The surface covered by the binder consisted largely of loops and strands, presenting exposed arginines, several acidic side chains and a cluster of aromatic rings. It belonged to an archaeal succinylglutamate desuccinylase/aspartoacylase catalytic domain-containing protein, and the binder was a nanobody. All structures and outcomes described here were predicted by a model, and none was measured experimentally.

Target sequence: MRVEKRGDGDPEFTVIGSLHGDEPAGKNAIETVLGEGLEFERPVQFIVANEKALEKDVRFTECDPNRSFPGDSESKCYEERLAAEIMEQIEGTKVLDLHTTHSYPQPFATFSNLNDTTRDLMRSTGVKEAVYFPDGIGALNEQANAVVVETGYQKTEQAEANAVGVIRNFLADQGVIDGEFERSDPSIFKRFDTVEGDWEFTAENFKKVRAGESFAERGGEKLVAKEDFYPVLMSTEGYNGQLGFKAKKIEELTG

Starting nanobody: DVQLVESGGGLVQAGGSLRLSCAASGFTLGDYTMYWGRQAPGKGREWVSGIYYDGDNTYYADSVKGRFTISRDNAKNTLYLQMNNLKPEDTALYYCARMFQIADYFDFWGQGTQVTVSS

Residues are numbered sequentially along each chain, not by an antibody scheme. Each trial was made on, and compared with, the best design so far, called the template.

## Trial 1: positions 105 and 108

Two CDR3 changes were combined: tyrosine 105 to proline and phenylalanine 108 to tyrosine. Tyr105 had rested against the target's Phe133, Arg191 and Phe245, whereas Phe108 only grazed the surface. Predicted affinity fell sharply, and both were discarded. No reliable binding pose emerged. Losing an aromatic ring while constraining the backbone was a plausible cause, although the proline was not tested alone.

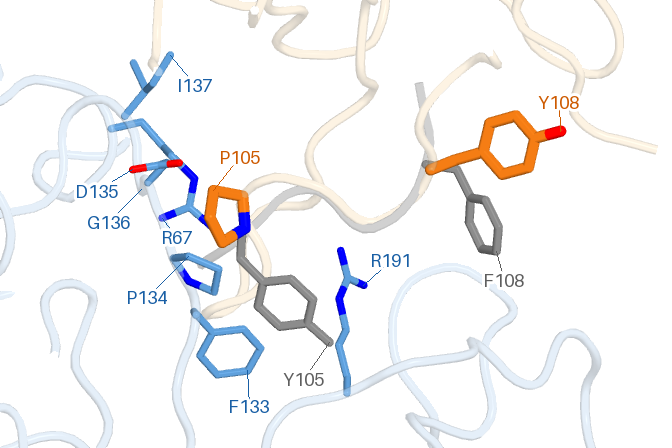
Tyrosine 105 to proline and phenylalanine 108 to tyrosine near target Phe133 and Arg191, with old side chains gray, new ones orange and target residues blue. In every panel, a dashed line is a polar contact in that particular model; the discussion ignores those that don't recur across predictions.

## Trial 2: position 52

In CDR2, tyrosine 52 to tryptophan enlarged a ring lying against target Phe60. Predicted affinity was essentially unchanged, and the template stood. Tryptophan made the same contact, suggesting that either ring sufficed.

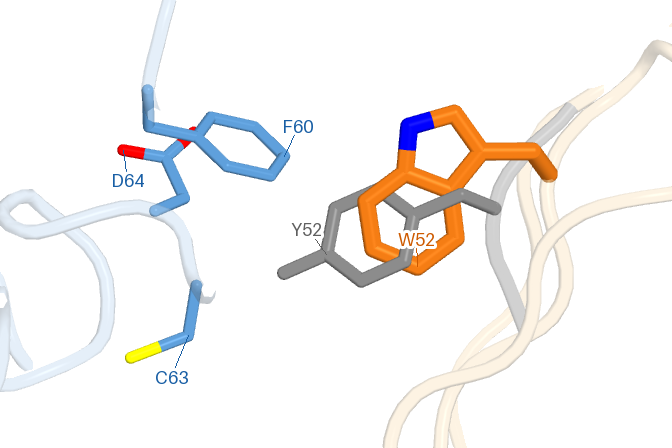
Tyrosine 52 to tryptophan beside target Phe60, Cys63 and Asp64.

## Trial 3: positions 55 and 99

Glycine 55 to arginine in CDR2 accompanied methionine 99 to glutamate in CDR3. Gly55 had no stable partner, and Met99 only brushed target Arg67. The modelled interface improved, and this variant became the template. Glu99 formed a salt bridge with Arg67 despite the target's nearby Asp64, while Arg55 made no lasting contact. The new charge pair was the likelier explanation, but neither change was isolated.

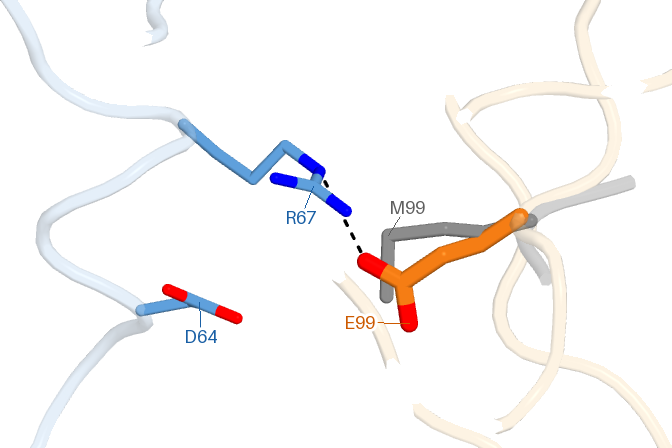
Methionine 99 to glutamate with target Asp64 and Arg67.

## Trial 4: position 102

Isoleucine 102 to valine shortened a CDR3 residue that touched target His102 and Tyr239 and made a backbone hydrogen bond to target Arg59. Predicted affinity held steady, so isoleucine stayed. Valine still reached Tyr239, and the missing methyl group apparently mattered little.

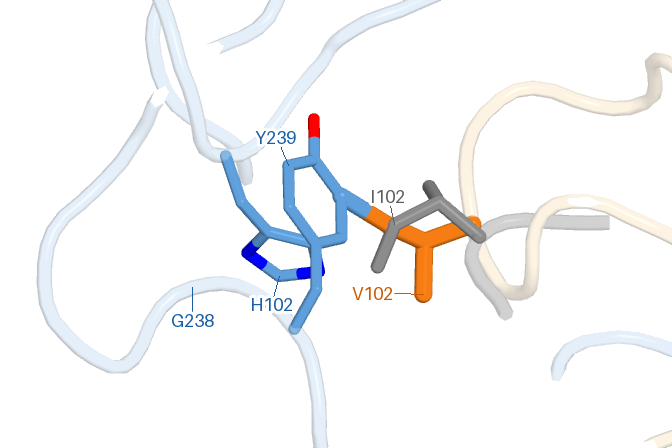
Isoleucine 102 to valine near target His102 and Tyr239.

## Trial 5: position 32

Tyrosine 32 to alanine removed a CDR1 side chain that hydrogen-bonded to target Glu196 and leaned on target Gln242. Predicted affinity rose, and the change was carried forward. Alanine had no steady partner, but the binder's Asp31 gained a backbone hydrogen bond to target Asn240, and its Tyr105 gained packing against target Arg191 and Phe245. The smaller residue may have let the neighbouring loops settle more favorably.

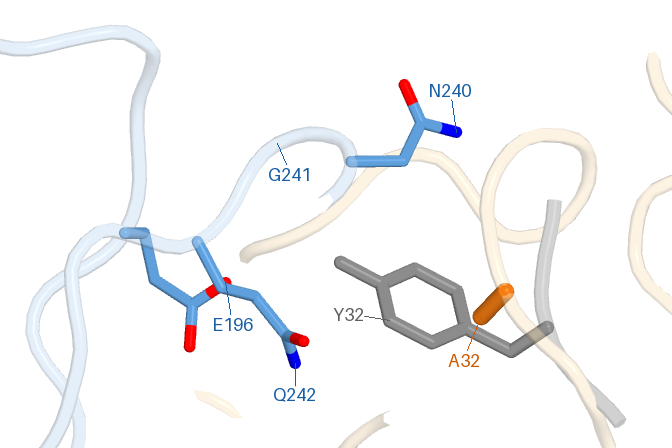
Tyrosine 32 to alanine with target Glu196, Asn240 and Gln242.

## Trial 6: position 105

The ring contacting target Phe133, Arg191 and Phe245 was enlarged by changing tyrosine 105 to tryptophan. The modelled interface deteriorated, and tyrosine was retained. Tryptophan kept Phe133 but otherwise shifted to target Gly136, Ala139 and Asn141, while the binder's Asp104 lost its bonds to target Asn66 and Arg67. The bulkier ring probably disturbed its neighbour.

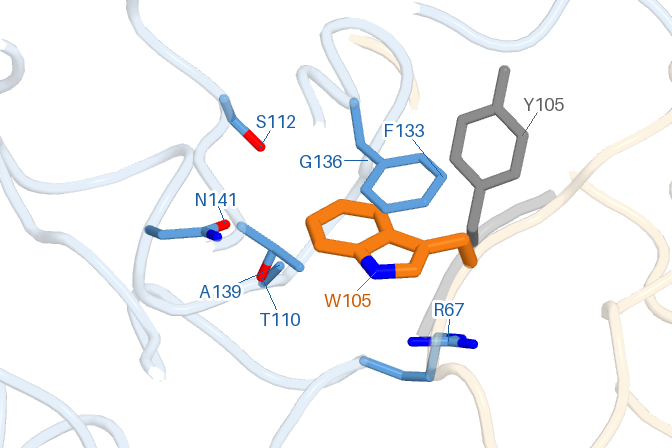
Tyrosine 105 to tryptophan among target Phe133, Gly136, Ala139 and Asn141.

## Trial 7: position 98

At the base of CDR3, arginine 98 to threonine replaced the salt-bridge partner of target Glu196. A large decrease in predicted affinity followed, leaving the template as it was. The nanobody could no longer be placed with confidence. A short, neutral side chain presumably could not pair with Glu196, which also lay near the binder's acidic Asp107.

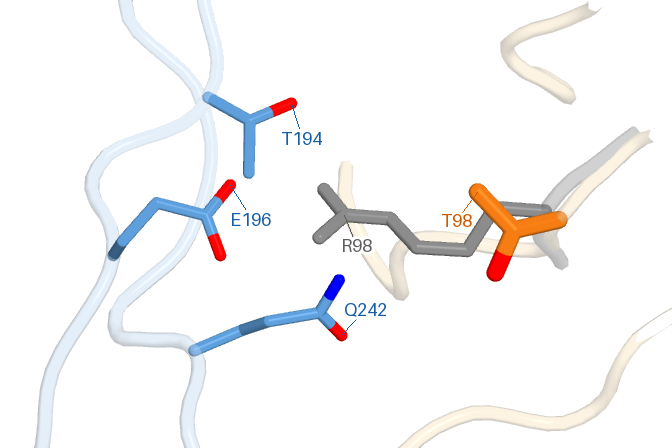
Arginine 98 to threonine, laid onto the earlier design's pose, with target Thr194, Glu196 and Gln242.

## Trial 8: positions 104 and 105

Aspartate 104 to glutamate was paired with tyrosine 105 to glutamate. Asp104 had formed salt bridges with target Arg59 and Arg67 and a hydrogen bond with target Asn66; Tyr105 had covered target Phe133, Arg191 and Phe245. Predicted affinity fell steeply, and neither change was kept. The model found no dependable pose. A charge placed against aromatic rings may have been costly, as may the longer acid at 104.

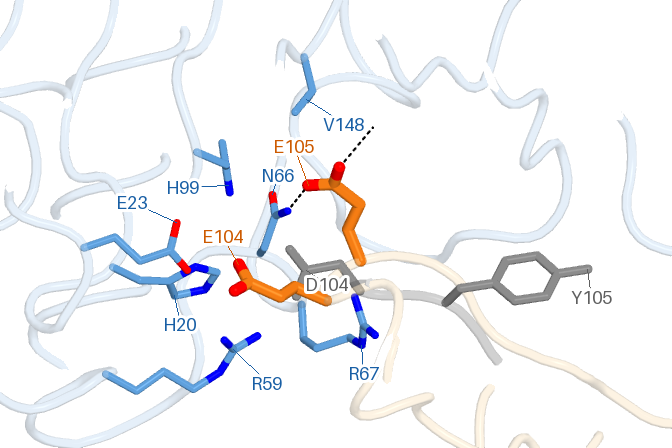
Aspartate 104 to glutamate and tyrosine 105 to glutamate, with target Arg59, Asn66 and Arg67.

## Trial 9: position 102

Isoleucine 102 to threonine introduced a hydroxyl where the binder met target His102 and Tyr239. The modelled interface was about as good as before, and the template remained. Threonine kept only the His102 contact. Together with valine, it suggested a position tolerant of smaller branched residues.

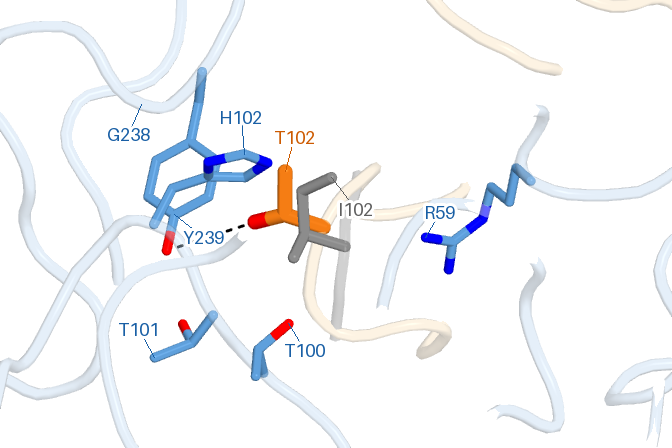
Isoleucine 102 to threonine near target Arg59, His102 and Tyr239.

## Trial 10: positions 59 and 104

This trial combined tyrosine 59 to aspartate in CDR2 with aspartate 104 to asparagine. Tyr59 had touched target Cys63, and Asp104 had bridged target Arg59 and Arg67. The modelled interface deteriorated severely, and the pair was dropped. Asn104 hydrogen-bonded to target Arg59 and Asn66 but lacked both salt bridges. The binder's Asp59 paired with Arg67, while its Tyr52 lost contact with target Phe60. The relocated charge seemed a poor substitute, although either change could have been responsible.

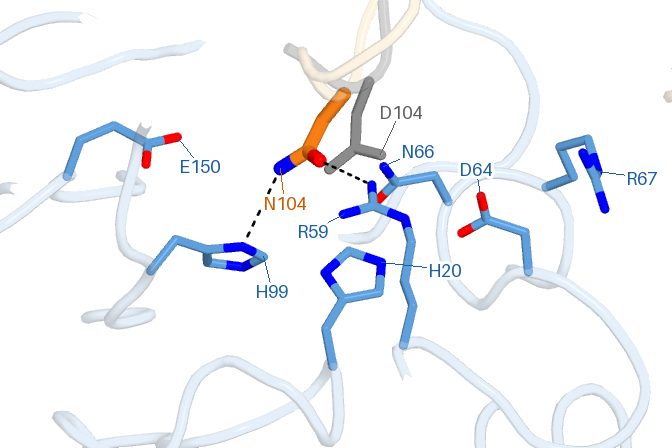
Aspartate 104 to asparagine with target Arg59, Asp64, Asn66 and Arg67.

## Trial 11: position 106

Phenylalanine 106 to proline removed a CDR3 ring resting on target Arg67. Predicted affinity decreased, so phenylalanine stayed. Proline touched target Asp135 and Ile137 instead, and the binder's Asp107 and Phe108 lost packing against target Arg191 and Thr194, respectively. Aromatic faces interact favorably with arginine, and both that loss and a stiffer backbone may have contributed.

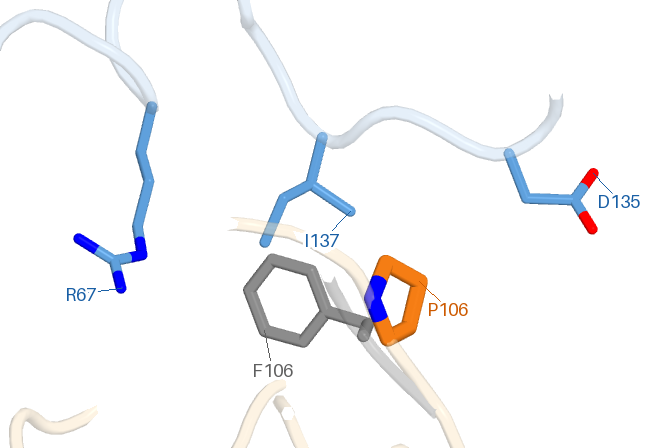
Phenylalanine 106 to proline beside target Arg67, Asp135 and Ile137.

## Trial 12: position 100

Phenylalanine 100 to leucine altered a CDR3 residue in contact with the target's Thr194, Tyr239, Gln242, Gly244 and Phe245. Predicted affinity fell, and the change was set aside. Leucine retained only Phe245, and the binder's Tyr105 lost its packing against target Arg191 and Phe245. The branched side chain may have fitted this site less well than the flat ring.

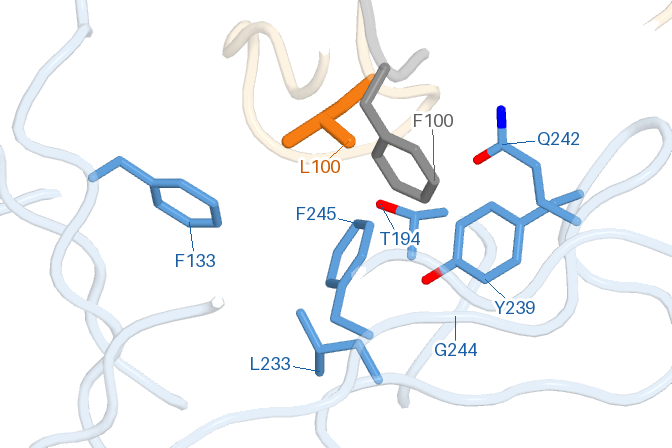
Phenylalanine 100 to leucine among target Thr194, Tyr239, Gln242 and Phe245.

## Trial 13: positions 102 and 104

Isoleucine 102 to valine, beside target His102 and Tyr239, was joined by aspartate 104 to lysine, which reversed the charge facing target Arg59 and Arg67. The modelled interface deteriorated, and the template was retained. Valine touched target Leu233 and Tyr239. Lysine lay against target Arg59 and Asn66 and made a backbone hydrogen bond to Arg67, but formed no salt bridge. Since valine alone had made little difference on an earlier template, charge reversal was the probable cause.

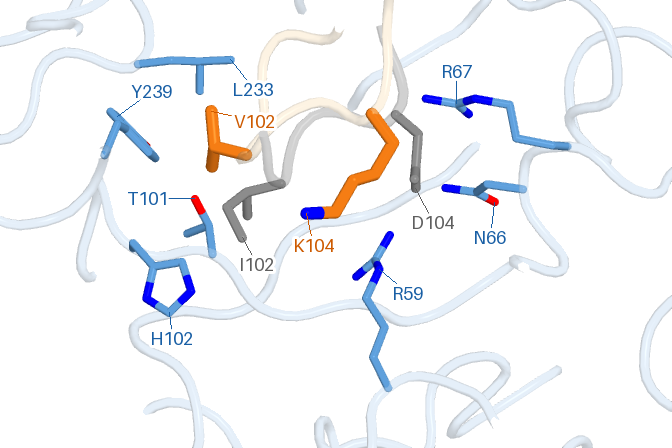
Aspartate 104 to lysine and isoleucine 102 to valine, with target Arg59, Arg67, Leu233 and Tyr239.

## Trial 14: position 100

Phenylalanine 100 to serine put a small polar residue in place of the ring contacting target Thr194, Tyr239, Gln242, Gly244 and Phe245. Predicted affinity increased, and the variant became the template. Serine itself scarcely reached Gln242 and Phe245. Elsewhere, the binder's Gln101 gained packing against Tyr239, and its Arg55 settled against target Phe60 and hydrogen-bonded to its backbone, although some other contacts were lost. Serine may have allowed a rearrangement that leucine was too bulky to permit, but the local contacts did not explain the gain.

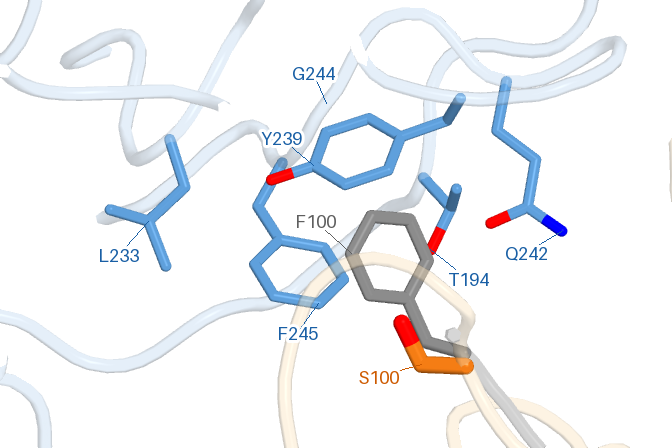
Phenylalanine 100 to serine among target Thr194, Tyr239, Gln242 and Phe245.

## Trial 15: positions 52 and 98

Tyrosine 52 to glutamine and arginine 98 to leucine replaced the partners of target Phe60 and Glu196, respectively. Predicted affinity decreased greatly, and both were rejected. No convincing pose was obtained. The outcome resembled that of threonine at 98 and was consistent with a need for the salt bridge, though losing the ring at 52 could also have mattered.

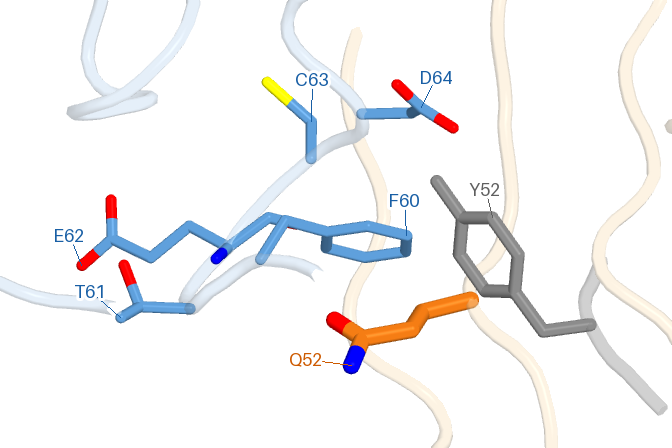
Tyrosine 52 to glutamine near target Phe60, Thr61 and Cys63.

## The resulting design and the target's preferences

The best design came from trial 14 and ranked far above the start in the predictions. It carried tyrosine 32 to alanine, glycine 55 to arginine, methionine 99 to glutamate and phenylalanine 100 to serine, and its interface was modelled with confidence.

Final sequence: DVQLVESGGGLVQAGGSLRLSCAASGFTLGDATMYWGRQAPGKGREWVSGIYYDRDNTYYADSVKGRFTISRDNAKNTLYLQMNNLKPEDTALYYCARESQIADYFDFWGQGTQVTVSS

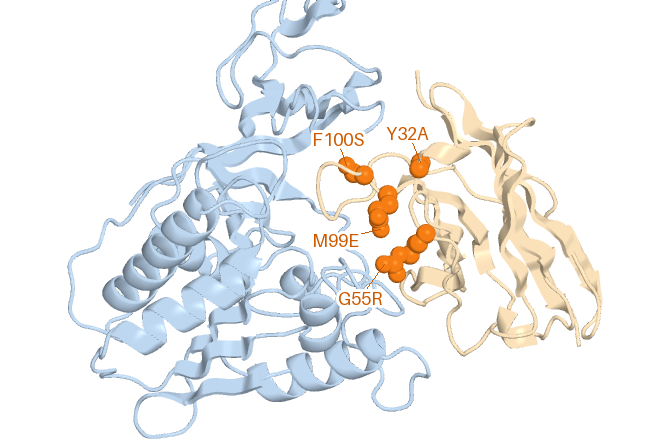
The final complex, with the target pale blue, the binder pale orange and side chains that differ from the start as orange spheres.

The predictions favored an interface carried by CDR3, with charges complementary to the target's: arginine at binder position 98 facing Glu196, aspartate at 104 between Arg59 and Arg67, and probably glutamate at 99 beside Arg67. They also favored tyrosine at 105 against target Phe133 and Arg191, and phenylalanine at 106 over target Arg67. Small residues were preferred at 32 (alanine) and 100 (serine). Position 52 accepted tyrosine or tryptophan, and 102 accepted isoleucine, valine or threonine.

The models disfavored removing the charge at 98, tryptophan at 105, proline at 106 and leucine at 100. On the less direct evidence of paired changes, they also argued against replacing the aspartate at 104 or putting proline or glutamate at 105.